The target was an EthD domain-containing protein from Mesorhizobium sp. 131-2-1.

Target sequence: MAKMLVIYKTPADPEAFDRHYFEVHVPLAKKLPGLRRYDISRRPIIKRSAGEMPYLVGTLYFDSLADMQSAFATEIGIACAADRRILAPGDDDLTMLLFDVDEV

Starting nanobody, numbered sequentially like the target: QVQLQESGGGLVQAGGSLRLSCAVSGSTGSAFRDGWYRQAPGKQREFVASIYRNVITIYRDSVKGRFTISRDNAKNTVYLQMNSLKPEDTAVYYCNALFLVSGDGERVLEYWGQGTQVTVSS

Folding the sequences together gives this model.
């Protein structure tokens, strides 16, 4: 199993972000080939470390990193990437982490 | 310079139809995504519909089955066919275009039109 973790900073307009995220981004991302699960953080997020408070954490689940990379190479994957740039215009507006998962 | 110009707005009775057009000029190709948004007085701008390279369409739930987005690549023009119009559809409608700077979608340029008024009378 592999995960894509997307951590958004507080946007300039949180209400506009939420509308676009749920009306456009989520329906688009649900079309990704090989996507097994998609969930998001519920507010409030409890942060137990120093640093900037995240606004929204999204997690997308795939069977493998290879399947995830294949999905994001498709037209739907390119569309999702372009739409993330609308949600997070600056390079520092989000953090994305892609990794395989082991249960310990 | 990429420019977007909306047309086709106007006054229509509830239950009627309108077709909005968005002519795109000043680009060397078609946008990756074209979209329509709307803003009623005293409300925030809201998403209506989008189309990605004539393949993927996304609609706001309240317009599904009533509105259809389409694109004519030869004319570089995007359309919004609005059927079964309701007074709550009254708004200024804006078209939006997104162009890829990078092929992976990680860099984009976004352009907006100036808007066209749609008024639906009861």
């Amino acid at each position: 199993m592999a995960k894509m973790l997307v951590i958004y900073k507080t946007p300039a307009d949180p209400e506009a972000f939420d509308r676009h995220y749920f009306e456009v981004h989520v329906p688009l991302a649900k079309k990704l080939p090989g996507l097994r699960r998609y969930d998001i953080s519920r507010r409030p997020i409890i942060k137990r470390s120093a640093g900037e408070m995240p606004y929204l954490v999204g997690t997308l689940y795939f069977d493998s990193l290879a399947d995830m990379q294949s999905a994001f190479a498709t037209e739907i994957g390119i569309a999702c990437a372009a739409d993330r740039r609308i949600l997070a215009p600056g390079d520092d507006d989000l953090t994305m982490l892609l990794f395989d998962v082991d249960e310990v | 310079q990429v420019q977007l110009q909306e047309s086709g707005g106007g006054l229509v009775q509830a239950g009627g139809s309108l077709r909005l057009s968005c002519a795109v000029s000043g680009s060397t190709g078609s946008a990756f995504r074209d979209g329509w948004y709307r803003q009623a007085p005293g409300k925030q701008r809201e998403f209506v519909a989008s189309i990605y390279r004539n393949v993927i369409t996304i609609y706001r739930d309240s317009v599904k089955g009533r509105f259809t987005i389409s694109r004519d690549n030869a004319k570089n023009t995007v359309y919004l066919q609005m059927n079964s119009l309701k007074p709550e559809d009254t708004a200024v409608y804006y078209c939006n275009a997104l162009f890829l700077v990078s092929g992976d979608g990680e860099r984009v340029l976004e352009y907006w039109g100036q808007g066209t008024q749609v008024t639906v009378s009861s």

All structures and binding effects were computed, not measured.

## Round 1: position 33

With R to L at position 33 installed, the nanobody was predicted to be a far inferior binder. In CDR1, R33 had formed a salt bridge with target D83, which leucine cannot do. The variant could not be placed reliably, so blaming the lost charge remained an inference.

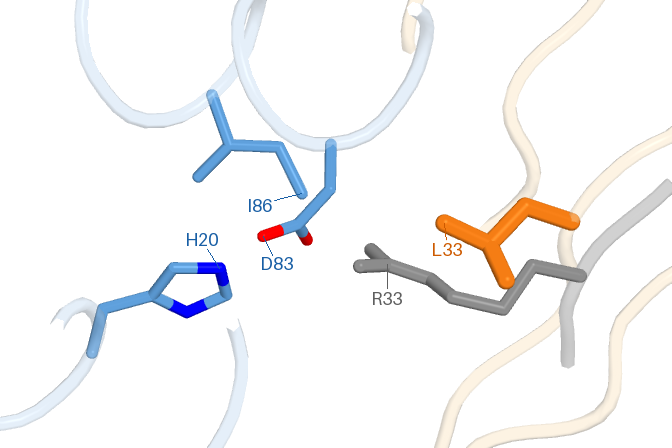
R to L at position 33 near target H20, D83 and I86, with the old side chain gray, the new orange and target residues blue. Dashes in these pictures mark polar contacts in a single prediction; the text counts only contacts that most of the models share.

## Round 2: position 103

The variant with G to P at position 103, built from the starting design, was the stronger predicted binder and became the best design so far. Either CDR3 residue only grazed target I78, though binder N54 gained packing against target E75. Proline may have helped by stiffening the loop.

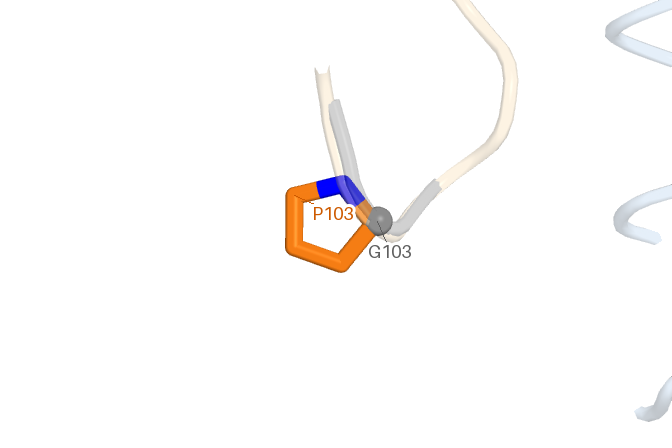
G to P at position 103, with no target residue near enough to draw.

## Round 3: positions 54 and 105

When N to H at position 54 and G to W at position 105 were applied, predicted binding fell sharply. H54 lost touch with target E75, and W105 lacked glycine's backbone hydrogen bond to target A82. Neighboring CDR3 contacts also vanished, suggesting that bulky tryptophan displaced the loop, though neither substitution was tested alone.

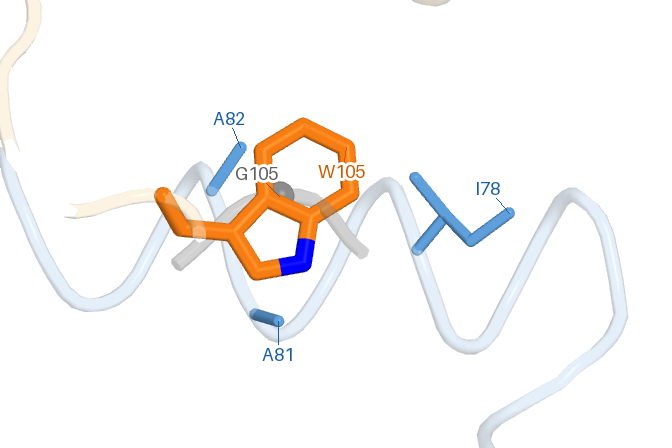
G to W at position 105 near target I78, A81 and A82.

## Round 4: positions 58 and 98

Taken together, I to V at position 58 and L to V at position 98 appeared to disfavor modelled binding. I58 in CDR2 had rested against target L28, and L98 in CDR3 against target I86. The valines made only glancing contact, probably being too short for these hydrophobic patches.

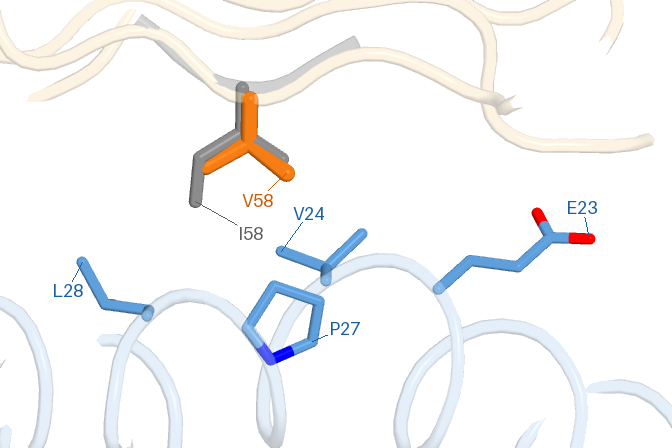
I to V at position 58 near target E23, V24, P27 and L28.

## Round 5: positions 33 and 52

R to K at position 33 and Y to H at position 52, placed in the best design so far, shifted predicted binding unfavorably. H52 in CDR2 kept tyrosine's packing against target L28 and A79, but K33 lost the bridge to target D83. Arginine's reach and forked tip may have mattered beyond its charge.

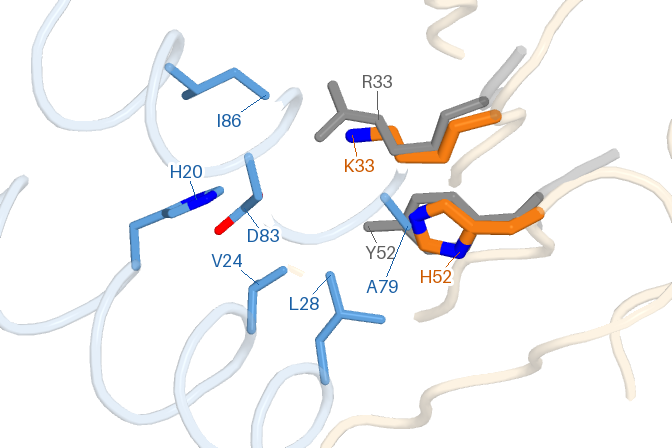
R to K at position 33 and Y to H at position 52 near target L28, A79, D83 and I86.

## Round 6: position 53

R to K at position 53 yielded a binder expected to grip less firmly. This CDR2 lysine preserved the salt bridge to target E75, so the cost seemed indirect: binder R33 lost its bridge to target D83, and binder N54 its packing against E75.

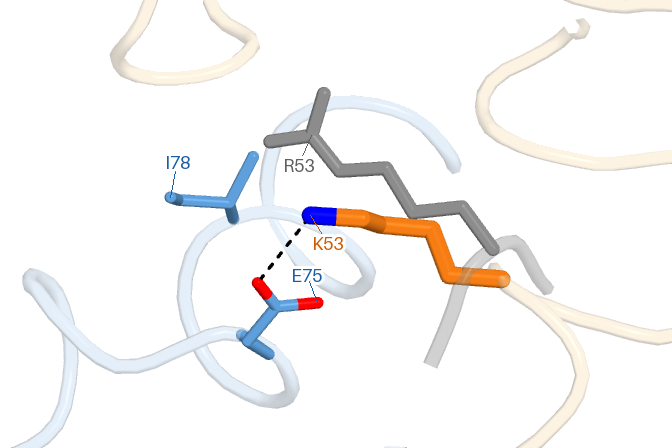
R to K at position 53 near target E75 and I78.

## Round 7: positions 52 and 100

With Y to N at position 52 and L to D at position 100 installed, the binder was predicted to be far inferior. Y52 had covered target L28 and A79, while L100 in CDR3 lay against target I78. No reliable complex emerged, but small polar groups plausibly suited these nonpolar surfaces poorly.

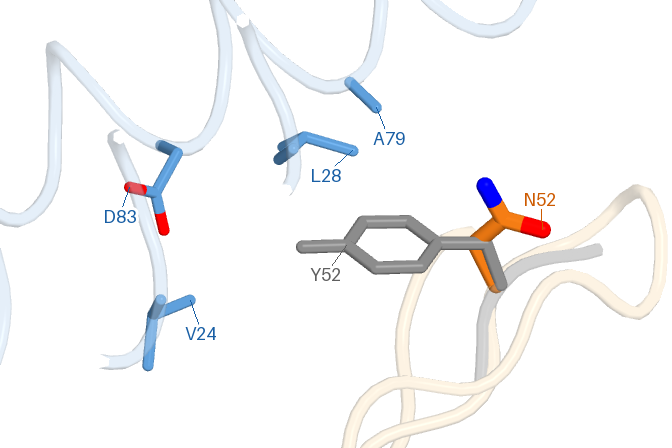
Y to N at position 52, overlaid on the earlier pose, near target V24, L28, A79 and D83.

## Round 8: positions 52 and 54

The variant with Y to R at position 52 and N to H at position 54 was a much weaker predicted binder than the best design so far. Its placement was uncertain, leaving no contacts to interpret. Burying a charge where tyrosine had met target L28 and A79 may have been costly.

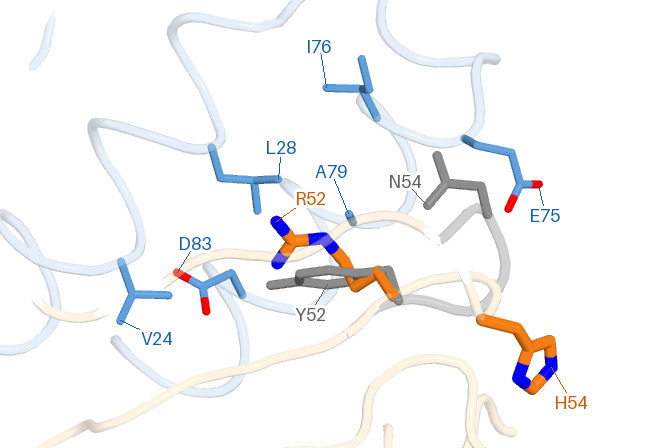
Y to R at position 52 and N to H at position 54, overlaid on the earlier pose, near target L28, E75 and A79.

## Round 9: positions 58 and 106

When I to L at position 58 and E to D at position 106 were applied, predicted binding rose, and both were carried forward. L58 still leaned on target L28. In CDR3, the shorter D106 kept the backbone hydrogen bond to target R85 and moved its salt bridge there from target R84. That pairing may have helped, although the substitutions were not separated.

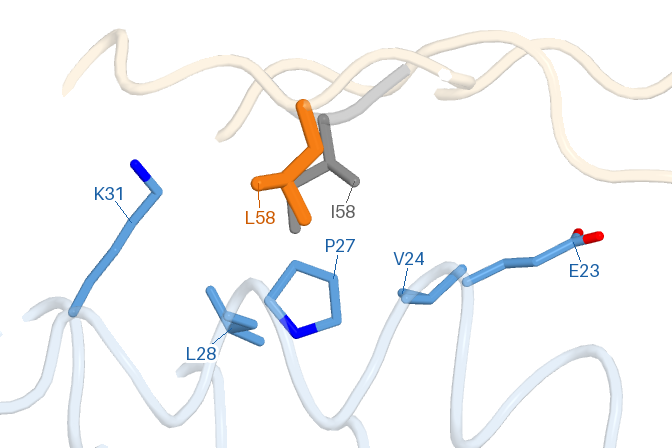
I to L at position 58 near target V24, P27 and L28.

## Round 10: positions 32 and 103

Taken together, F to L at position 32 and P to S at position 103 appeared neutral for computed binding and were not kept. L32 in CDR1 gave up phenylalanine's packing against target I78 and A79, and S103 made no lasting contact. A new hydrogen bond from binder Y52 to target D83 may have helped compensate.

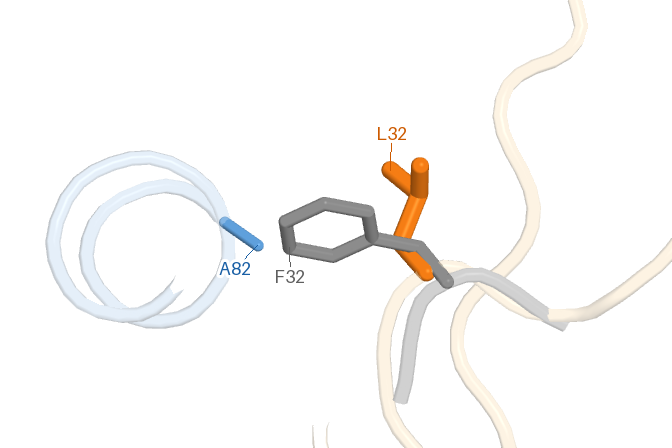
F to L at position 32 near target A82, with the old binder overlaid on the new pose.

## Round 11: positions 32, 34 and 58

F to L at position 32, D to T at position 34 and L to I at position 58, placed in the best design so far, shifted predicted binding unfavorably. Position 34 made no stable contact either way, and I58 still met target L28. L32 merely brushed target I78, A79 and A82, making looser packing one possible cause.

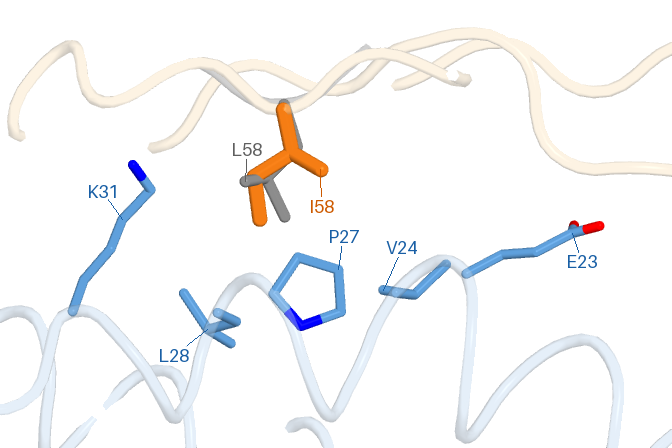
L to I at position 58 near target V24, P27 and L28.

## Round 12: positions 54, 100 and 108

N to S at position 54, L to M at position 100 and V to I at position 108 yielded a binder expected to grip far less firmly. S54 left target E75, M100 left target I78, and I108 moved from target A82 to R85 and I86. CDR3 seemed to have shifted, since G105 lost its hydrogen bond and D106 its salt bridge.

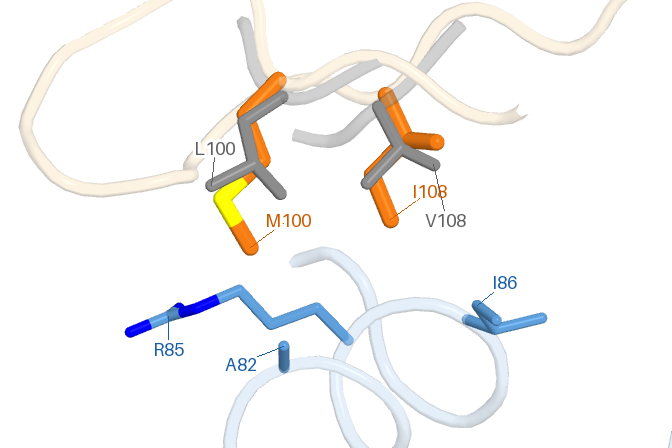
L to M at position 100 and V to I at position 108 near target A82, R85 and I86, with the old binder overlaid on the new pose.

## Round 13: positions 32 and 52

With F to L at position 32 and Y to D at position 52 installed, the binder was predicted to be far inferior. No dependable pose resulted. Both rings had lain against target A79, but L32 had accompanied milder outcomes, casting suspicion on aspartate's charge in a hydrophobic site.

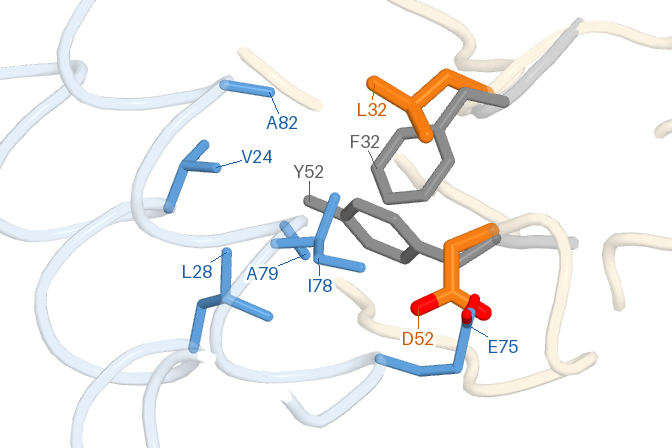
F to L at position 32 and Y to D at position 52, overlaid on the earlier pose, near target L28, I78 and A79.

## Round 14: positions 32 and 54

The variant with F to V at position 32 and N to G at position 54, built from the best design so far, was a much weaker predicted binder. V32 met target A82 instead of I78 and A79, and G54 lost target E75. Binder L100 also lost its packing and G105 its hydrogen bond, suggesting a wider rearrangement.

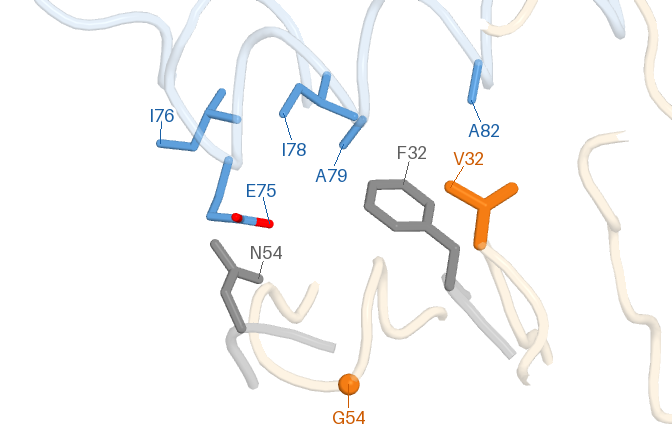
F to V at position 32 and N to G at position 54 near target E75, I78, A79 and A82.

## Round 15: positions 57 and 98

When T to N at position 57 and L to M at position 98 were applied, predicted binding fell. Position 57 in CDR2 still skimmed target K31, and M98 reached target A82 as well as I86. Apart from binder N54 leaving target E75, the contacts offered little explanation.

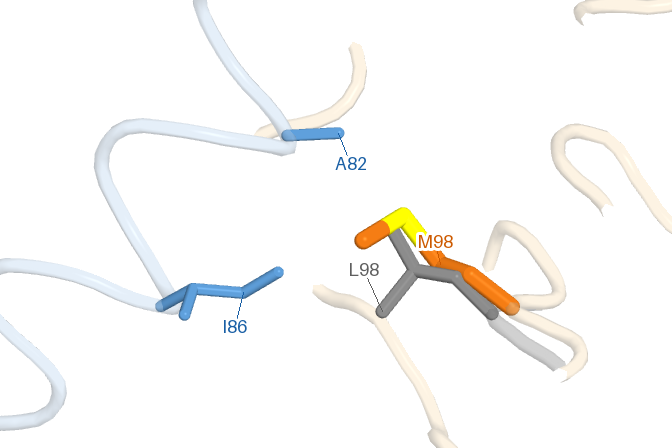
L to M at position 98 near target A82 and I86.

## Round 16: positions 32, 54 and 56

Taken together, F to V at position 32, N to D at position 54 and I to A at position 56 appeared to favor modelled binding, and all were kept. V32 retained target A79 but not I78, and A56 retained target K31 but not I76.

Binder V55 now settled against target E75 and I76, and binder L58 reached target V24, perhaps because smaller side chains let CDR2 sit closer. That packing may have outweighed the loss of binder R53's bridge to target E75 and the like charge D54 placed beside that glutamate. No single substitution could be credited.

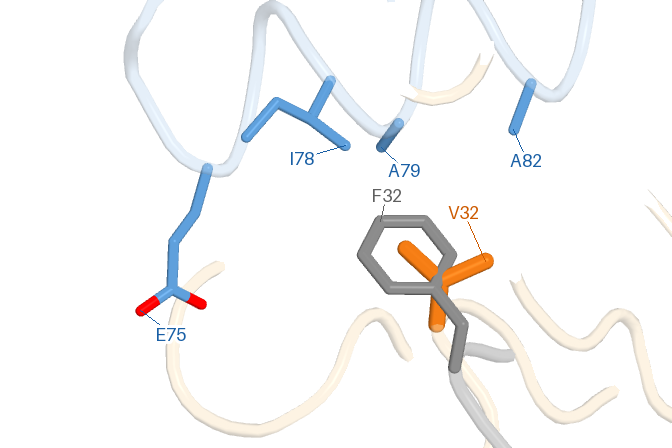
F to V at position 32 near target E75, I78, A79 and A82.

## What the predictions favored

The best design overall combined rounds 2, 9 and 16, and was predicted to bind far better than the start, with a confidently modelled interface.

Final sequence: QVQLQESGGGLVQAGGSLRLSCAVSGSTGSAVRDGWYRQAPGKQREFVASIYRDVATLYRDSVKGRFTISRDNAKNTVYLQMNSLKPEDTAVYYCNALFLVSPDGDRVLEYWGQGTQVTVSS

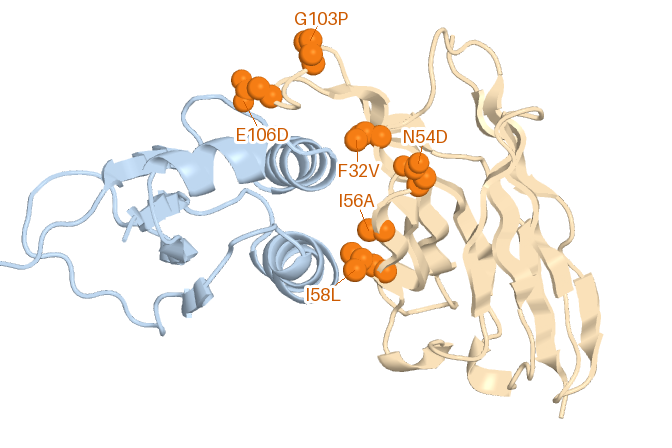
The final complex, with the target pale blue, the binder pale orange and substituted side chains as orange spheres.

The predictions favored hydrophobic coverage of the target's helices: binder Y52 on target L28 and A79, L58 on target V24, P27 and L28, and framework F47 on target V24. In CDR3, aliphatic L98, L100 and V108 covered target I78, A82 and I86.

Around that core, they favored arginines at binder positions 33 and 60 for target D83 and E23, and aspartate at 106 for target R85. Proline suited position 103, and glycine at 105 bonded to the backbone of target A82. Smaller residues at 32 and 56 were favored in combination with D54.

The predictions argued against replacing binder R33, putting charged or small polar residues at 52, shortening 58 and 98 together, or adding bulk at 105, although only the first warning rested on a substitution tested alone.